# Side-chain replacements in a nanobody against HspQ

The nanobody covers a mixed surface on HspQ, a heat shock protein from Pseudomonadota. Strands, loops and short helices meet here, presenting aromatic, aliphatic and charged side chains alongside exposed backbone.

Target: MTTMDEKIASFGIGQVIHHREFNYRGVIFDVDAVFQGTEEWFQKNVGVGNPSKEEPWYHVLIDQDGRVAYVAERNLLADDPTEPVEHPLLENFFTGFNGDHYQARQTLN

Starting nanobody: QVQLVESGGGLVQAGGSLRLSCAASGFTSEILLEAWYRQAPGKEREWVAAIPVSGGKTKYADSVKGRFTISRDNAKNTVYLQMNSLKPEDTAVYYCYVSNYLDYWGQGTQVTVSA

Folding the sequences together gives this model.
């Protein structure tokens, strides 16, 4: 049993965020409590903010870019949710936007 | 080891066509999305087209809509970019992009469109 509180993610699925350093915005479609990528990917792709593998990491649909980012919590800030996000995968994960956040698609089958 | 190998670039006259291919190998989990980007000399890399693998609609940048078509062959794990009605402005290095929740980039293939 752990003697310390587990880290709690500051952001949630459907939330609009932006990257602290690169200023792109996007919507979170999945959350990992800790880094789940490979060491090889981390070494090649991670260079700003000195992120820890032990903090939450977020899968992000980047607005108007078509990319899917994987970003540590320390690199994210909440963003204005009233501006729409456009991404090729948006409808794969979300059914709509309620004025505050994107509504996750429910799996009924 | 993940590998993305682009091919099909070259020199073509304006109005001509080229078909780019990107063969993906070494992925151990499901591919979510494939895309093409391009970078002209002195410019930022820009998105060109994207195709979700498990459903959804293809998407295109306004500058190529109607002229370029992205497609994939699931059996070969290969994504294509059919480029028609090419213009000198389409001259760039074209990069394959693949995401399986982590993003990967190819090394690029040169496309040169002469007047």
């Amino acid at each position: 049993m752990t003697t310390m509180d587990e880290k709690i993610a500051s952001f949630g699925i459907g939330q609009v965020i932006h990257h602290r350093e690169f200023n792109y915005r996007g919507v979170i479609f999945d959350v990992d409590a800790v880094f789940q990528g490979t060491e090889e990917w981390f070494q090649k792709n991670v260079g700003v903010g000195n992120p820890s593998k032990e903090e939450p990491w977020y899968h992000v649909l980047i607005d108007q870019d078509g990319r899917v980012a994987y970003v540590a919590e320390r690199n994210l800030l909440a963003d204005d949710p009233t501006e729409p996000v456009e991404h090729p995968l948006l409808e794969n994960f979300f059914t709509g936007f309620n004025g505050d956040h994107y509504q996750a698609r429910q799996t009924l089958n | 080891q993940v590998q993305l190998v682009e091919s099909g670039g070259g020199l073509v006259q304006a109005g001509g066509s080229l078909r780019l291919s990107c063969a993906a190998s070494g992925f151990t989990s499901e591919i979510l999305l494939e895309a093409w980007y391009r970078q002209a000399p002195g410019k930022e890399r820009e998105w060109v087209a994207a195709i979700p693998v498990s459903g959804g609609k293809t998407k295109y940048a306004d500058s190529v809509k109607g002229r370029f078509t992205i497609s994939r062959d699931n059996a070969k794990n290969t994504v294509y970019l059919q480029m028609n009605s090419l213009k000198p402005e389409d001259t760039a290095v074209y990069y394959c992009y693949v995401s399986n929740y982590l993003d990967y980039w190819g090394q690029g293939t040169q496309v040169t469109v002469s007047a």

Every structure here, and every verdict on whether binding rises, falls or holds, comes from computation rather than measurement. Numbering is sequential along each chain, not by an antibody scheme. Each round makes replacements in the reference, the best binder so far, which stays in place unless a variant beats it.

## Round 1: L33H and S99N

Q: What would you expect L33H with S99N to do to binding?

A: Probably weaken it. In CDR1, L33 rests against target P88 and L89; histidine gives up P88 and hydrogen-bonds to the backbone of target G66. In CDR3, N99 touches target V68 as serine did. Lost nonpolar contact may be the cost, but neither replacement is tested alone.

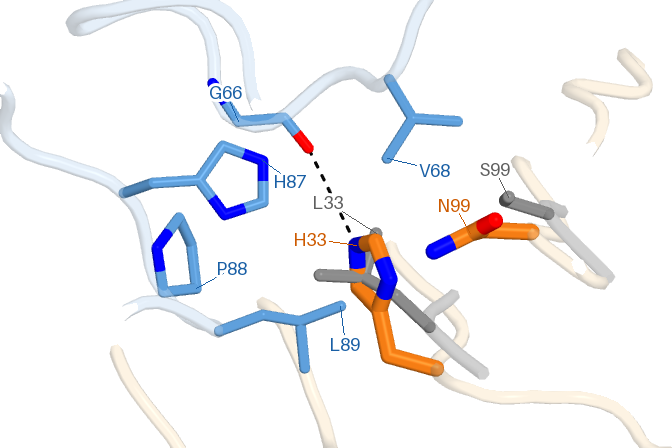
L33H and S99N near target G66, V68, P88 and L89, with old side chains gray, new ones orange and target residues blue. Each close-up shows one of several predicted models, with close polar atoms joined by dashes; the text goes by what most predictions agree on, which may be fewer bonds.

## Round 2: P52V and S99A

Q: How does the P52V, S99A variant bind compared with the reference?

A: More tightly, by prediction, so it becomes the reference. V52 in CDR2 keeps proline's contacts with target P88 and L89, and A99 still meets target V68. Elsewhere, binder K57 gains a salt bridge to target E91, and binder Y101 reaches target D30 and F93, while binder L32 and A50 lose some contact. The pair may let the loops settle differently.

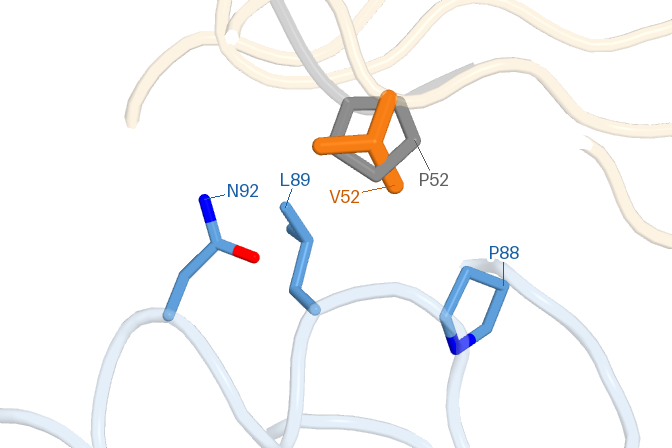
P52V beside target P88, L89 and N92.

## Round 3: E34M, G55N and D103E

Q: Should I prioritize E34M, G55N and D103E together?

A: Yes, predicted binding rises, and all three are carried forward. In CDR3, D103 hydrogen-bonds to target W41, whereas the longer glutamate forms a salt bridge with target R67. Binder positions 34 and 55 make no lasting contact before or after, though neighbouring S54 gains a hydrogen bond to target N92. The salt bridge is a plausible contributor, but its share is unknown.

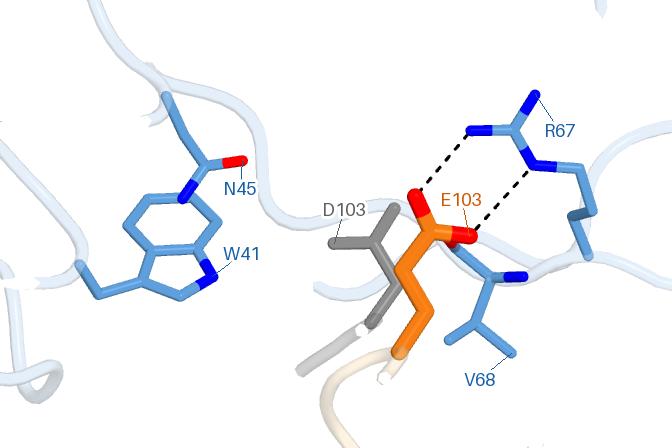
D103E with target W41, N45, R67 and V68.

## Round 4: K57N

Q: Is it true, as my colleague thinks, that K57N binds more poorly than the reference?

A: No, predicted binding is comparable, and K57 stays. Asparagine drops this CDR2 residue's salt bridge to target E91 and makes no steady contact instead. Water may compete well enough with that charge pair to leave it worth little.

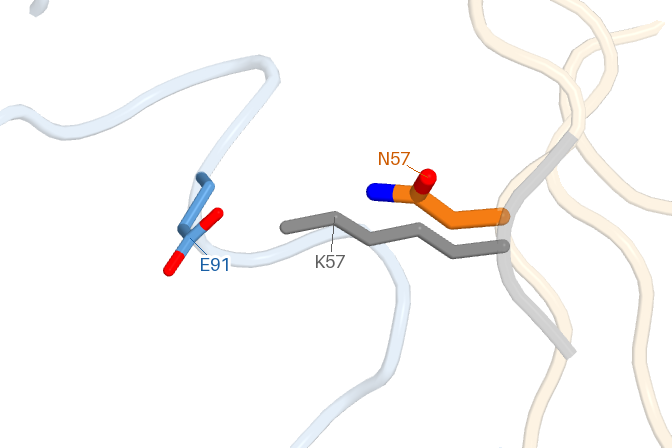
K57N near target E91.

## Round 5: L32I and Y97G

Q: Is L32I with Y97G an upgrade?

A: No, it is predicted to be a large downgrade. In the reference, CDR1's L32 contacts target L89 and F93, while CDR3's Y97 lies along target R67 and hydrogen-bonds to the backbone of target V68. The variant cannot be placed reliably, so its contacts are unknown. Removing the entire tyrosine side chain is a likely liability, though isoleucine may contribute.

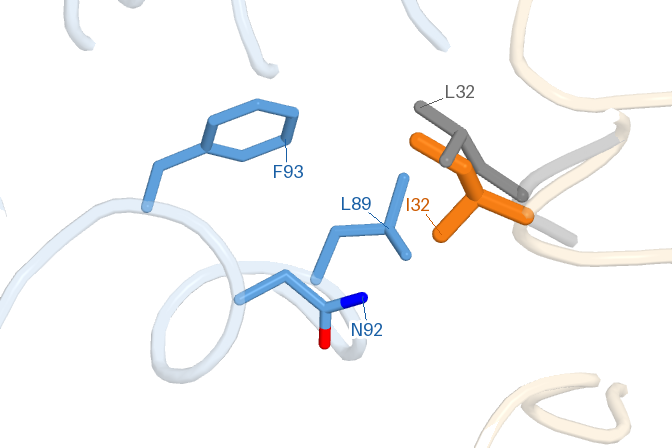
L32I, laid onto the earlier design's pose, with target L89, N92 and F93.

## Round 6: Y97H and A99L

Q: Could you tell me whether Y97H with A99L improves affinity?

A: No, predicted affinity drops. H97 retains contact with target R67 but loses the hydrogen bond to target V68, perhaps because it is shorter than tyrosine. L99 touches that valine just as alanine does, gaining no new partner for its bulk. Either replacement could be responsible.

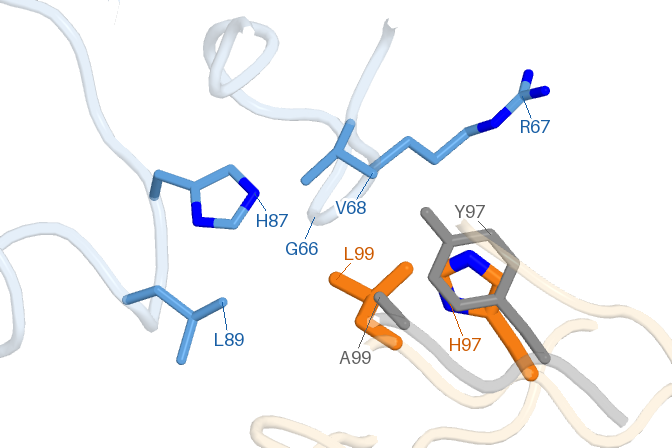
Y97H and A99L near target G66, R67, V68 and L89.

## Round 7: V52T, L102I and E103M

Q: What should V52T, L102I and E103M together do to binding?

A: Probably weaken it greatly. In the reference, V52 meets target P88 and L89, L102 meets target Y70, and E103 pairs with target R67. The variant puts a hydroxyl at the first site, shifts the branching at the second and removes the charge at the third. No dependable binding arrangement emerges to show which matters.

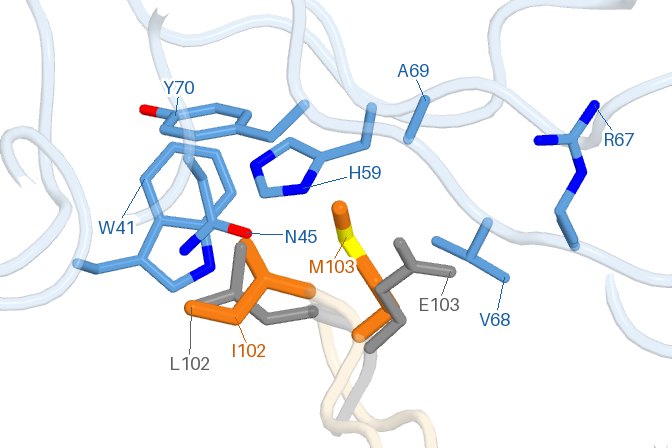
L102I and E103M near target W41, H59, R67 and Y70.

## Round 8: V52P, N55G and E103D

Q: How does the V52P, N55G, E103D variant compare with the reference?

A: It is predicted to bind more weakly. All three restore starting residues. P52 keeps target P88 and L89, G55 grazes target N92, and D103 trades the salt bridge with target R67 for hydrogen bonds to target W41. Binder K57 also loses its bridge, although round 4 suggests that costs little. The reference's trio is favored as a group.

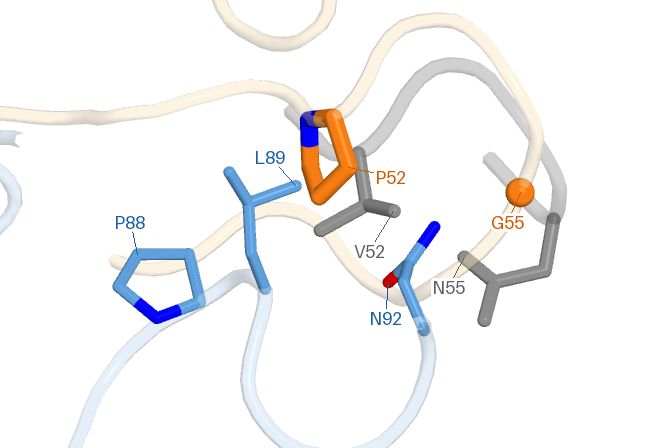
V52P and N55G beside target P88, L89 and N92.

## Round 9: S54G, Y97F and E103R

Q: Should I prioritize a binder with S54G, Y97F and E103R?

A: No, predicted binding falls sharply. The replacements remove the S54 and Y97 hydroxyls, which presumably supply the hydrogen bonds to target N92 and V68, and put a positive charge where E103 pairs with target R67. Repulsion is plausible, but the variant's placement is too uncertain to assign blame.

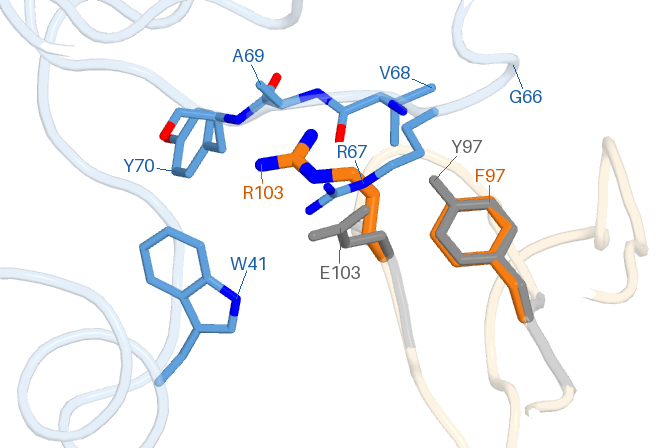
E103R and Y97F, laid onto the earlier design's pose, near target W41, R67 and V68.

## Round 10: L33G

Q: Is my colleague right that L33G binds more poorly than the reference?

A: Yes, far more poorly in the prediction. Leucine covers target P88 and L89, whereas glycine only brushes L89. Binder Y101 also slips off target F93. This lone replacement suggests that the nonpolar patch needs a substantial side chain over it; glycine may also loosen CDR1.

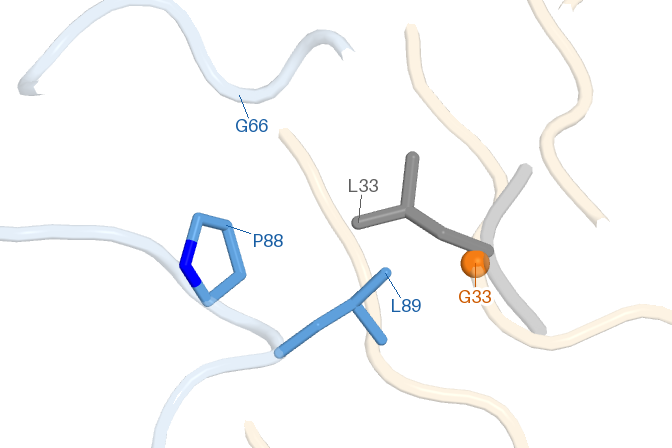
L33G with target G66, P88 and L89.

## Round 11: N100H

Q: Is N100H an upgrade?

A: No, more of a predicted sidegrade, and it is not kept. N100 in CDR3 only skims target V68, and histidine has no steady partner. Framework Y37 rearranges its hydrogen bonds around target D65 and G66, and binder Y101 leaves target F93, with no apparent net effect.

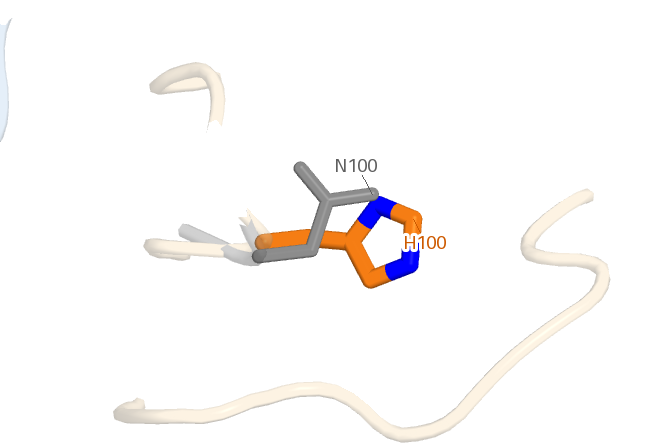
N100H, with no target residue close enough to be drawn.

## Round 12: Y97T and Y101W

Q: Would you tell me whether Y97T with Y101W improves affinity?

A: No, computed affinity drops steeply. W101 in CDR3 preserves tyrosine's contacts with target F29, D30, H59 and F93, including the backbone hydrogen bond to H59. T97 loses hold of target R67 and V68, and binder E103's added contacts with them evidently do not compensate. Position 97 is the likelier cause, though it is not isolated here.

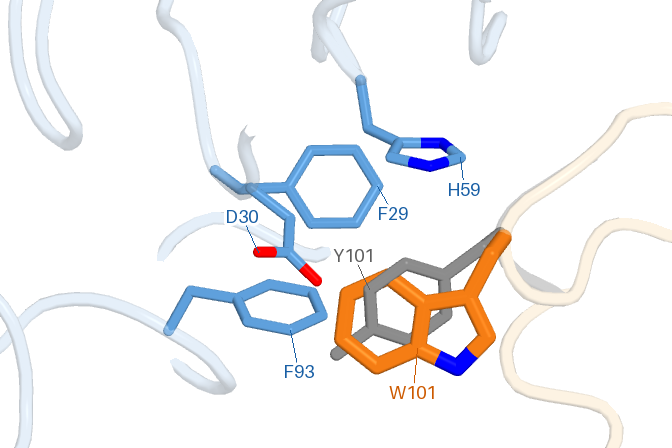
Y101W among target F29, D30, H59 and F93.

## Round 13: L33M, A99S and Y101R

Q: What would you expect from L33M, A99S and Y101R together?

A: Probably no change in binding, so the reference stands. M33 covers target P88 and L89 as leucine does, while S99 only grazes target V68 and L89. R101 loses target F93, keeps target F29 and H59, and forms a salt bridge with target D30. Gains and losses may cancel.

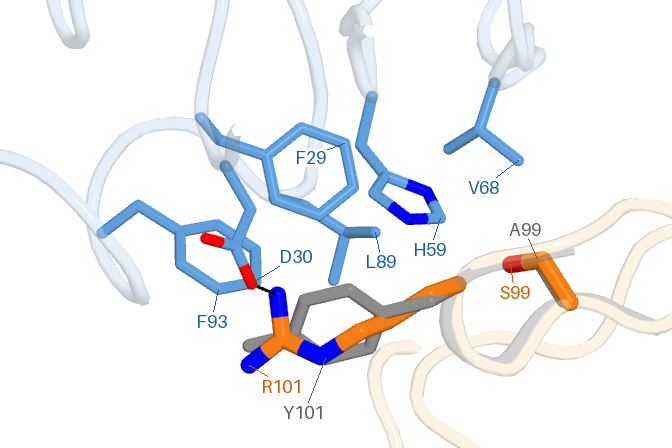
Y101R and A99S near target F29, D30, H59, V68 and F93.

## Round 14: S54D

Q: How does the S54D variant bind relative to the reference?

A: About equally in the model, and serine stays. Both residues hydrogen-bond from CDR2 to target N92, whose amide can donate to a hydroxyl or a carboxylate. The added charge brings no evident benefit.

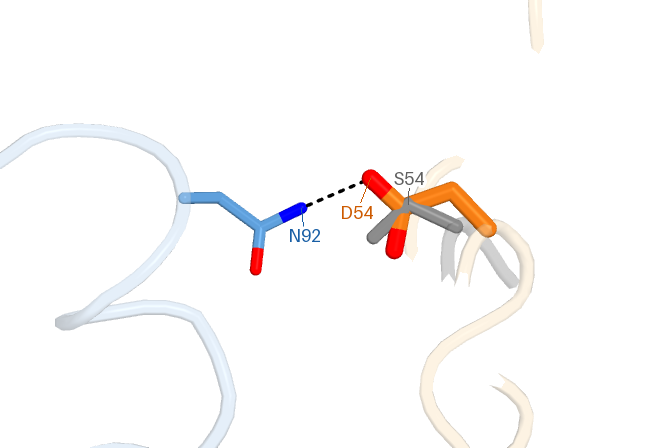
S54D beside target N92.

## Round 15: Y97D

Q: Should Y97D be a priority?

A: No, predicted binding falls heavily. Aspartate makes only glancing contact with target G66 and R67 and loses the hydrogen bond to target V68. Despite its charge, it forms no salt bridge with the arginine. This isolated replacement suggests that tyrosine's ring and reach matter, consistent with every other variant at position 97.

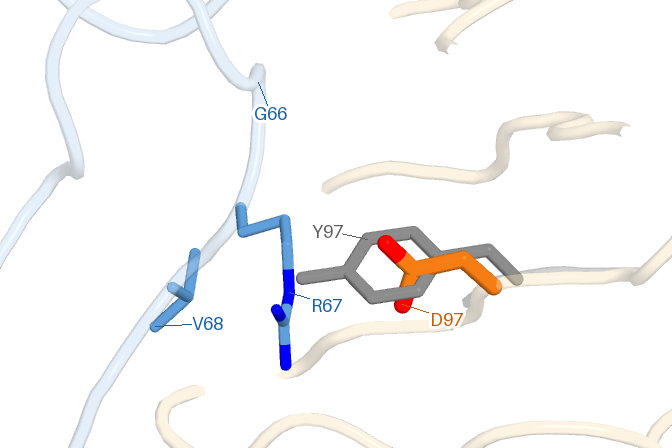
Y97D with target G66, R67 and V68.

## Round 16: L32N

Q: My colleague expects L32N to bind more poorly than the reference. Do you agree?

A: Yes, the prediction agrees. Leucine touches target L89 and F93, but asparagine keeps only L89, and binder Y101 loses F93 too. A polar amide is probably a poor match for these hydrophobic side chains.

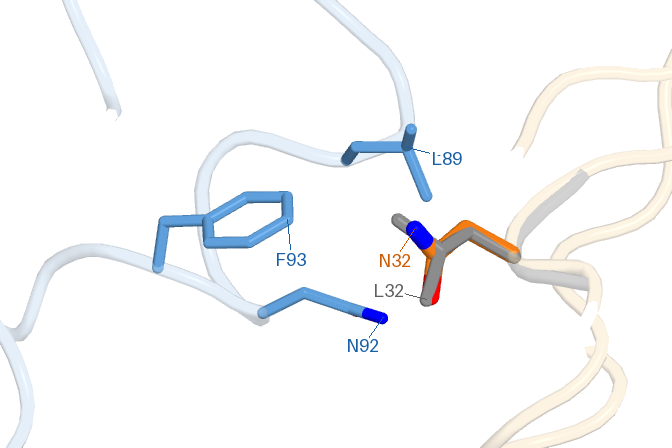
L32N near target L89, N92 and F93.

## Round 17: L102W

Q: Is L102W an upgrade?

A: Yes, a predicted upgrade, and the new reference. Leucine at this CDR3 position touches only target Y70. Tryptophan keeps that contact and extends to target Q36, G37, W41 and H59, while binder Y37 adjusts its hydrogen bonds. The broad indole probably fills an aromatic-lined space that leucine leaves partly empty.

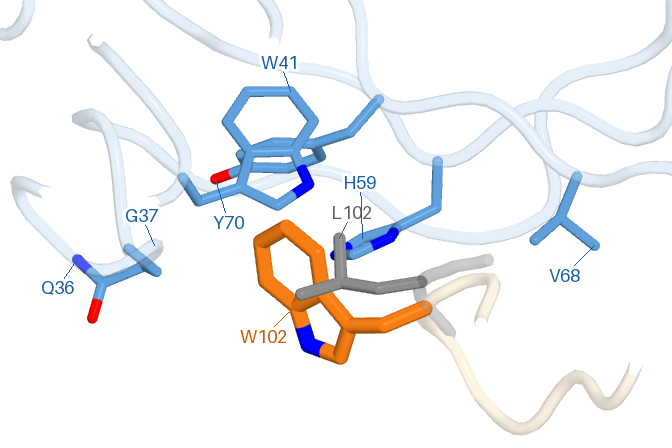
L102W among target Q36, G37, W41, H59 and Y70.

## Round 18: L33Y

Q: Can you tell me whether L33Y improves affinity?

A: No, predicted affinity is steady, and leucine stays. Tyrosine still covers target P88 and L89, and adds contact and a hydrogen bond with the backbone of target G66. Binder K59 also reaches target P88. The contacts do not explain why these additions bring no gain.

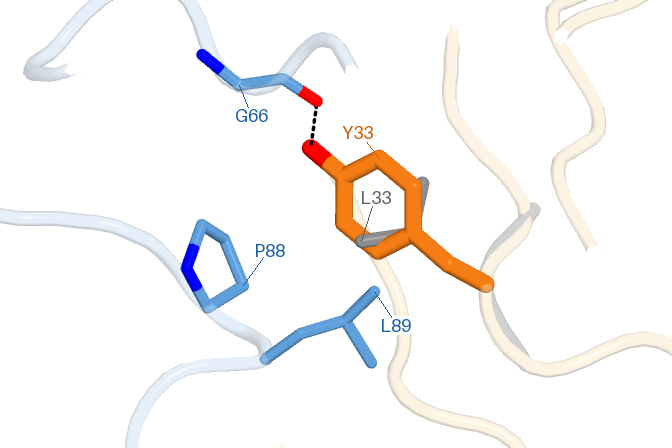
L33Y with target G66, P88 and L89.

## The resulting design

The best design comes from round 17 and carries E34M, P52V, G55N, S99A, L102W and D103E. Its interface is modelled with confidence, and it is predicted to bind far better than the starting nanobody.

Final nanobody: QVQLVESGGGLVQAGGSLRLSCAASGFTSEILLMAWYRQAPGKEREWVAAIVVSNGKTKYADSVKGRFTISRDNAKNTVYLQMNSLKPEDTAVYYCYVANYWEYWGQGTQVTVSA

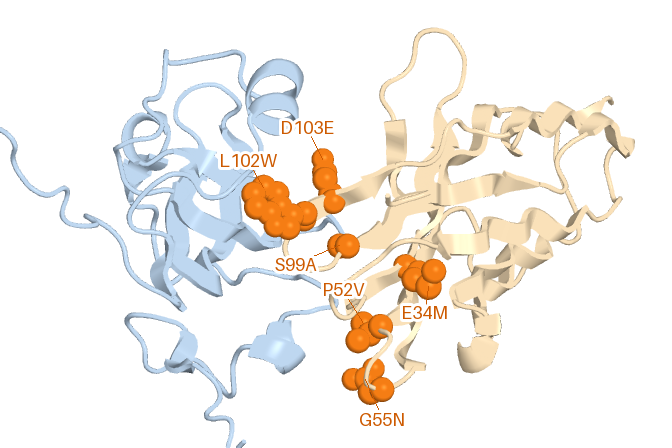
The whole final complex, with the target pale blue, the binder pale orange and side chains that differ from the start as orange spheres.

## What this target wants

The predictions favor tyrosine at binder position 97, lying along target R67 and bonding to the backbone of target V68, and tryptophan at 102, against target W41, H59 and Y70. Over target P88, L89 and F93, they favor hydrophobic cover: leucine at binder 32, and leucine or another sizeable residue such as tyrosine at 33.

Binder V52, A99 and E103 belong to favored combinations, with the glutamate pairing with target R67, but none is tested alone. Binder Y101 spans target F29, D30, H59 and F93, and arginine is tolerated there in one combination. Framework Y37 and W105 also meet target R67 but are never varied. Binder positions 54, 57 and 100 accept the alternatives tried.

The predictions argue against replacing Y97, stripping position 33 to glycine or putting asparagine at 32. They also caution against assuming that every salt bridge or extra hydrogen bond strengthens binding.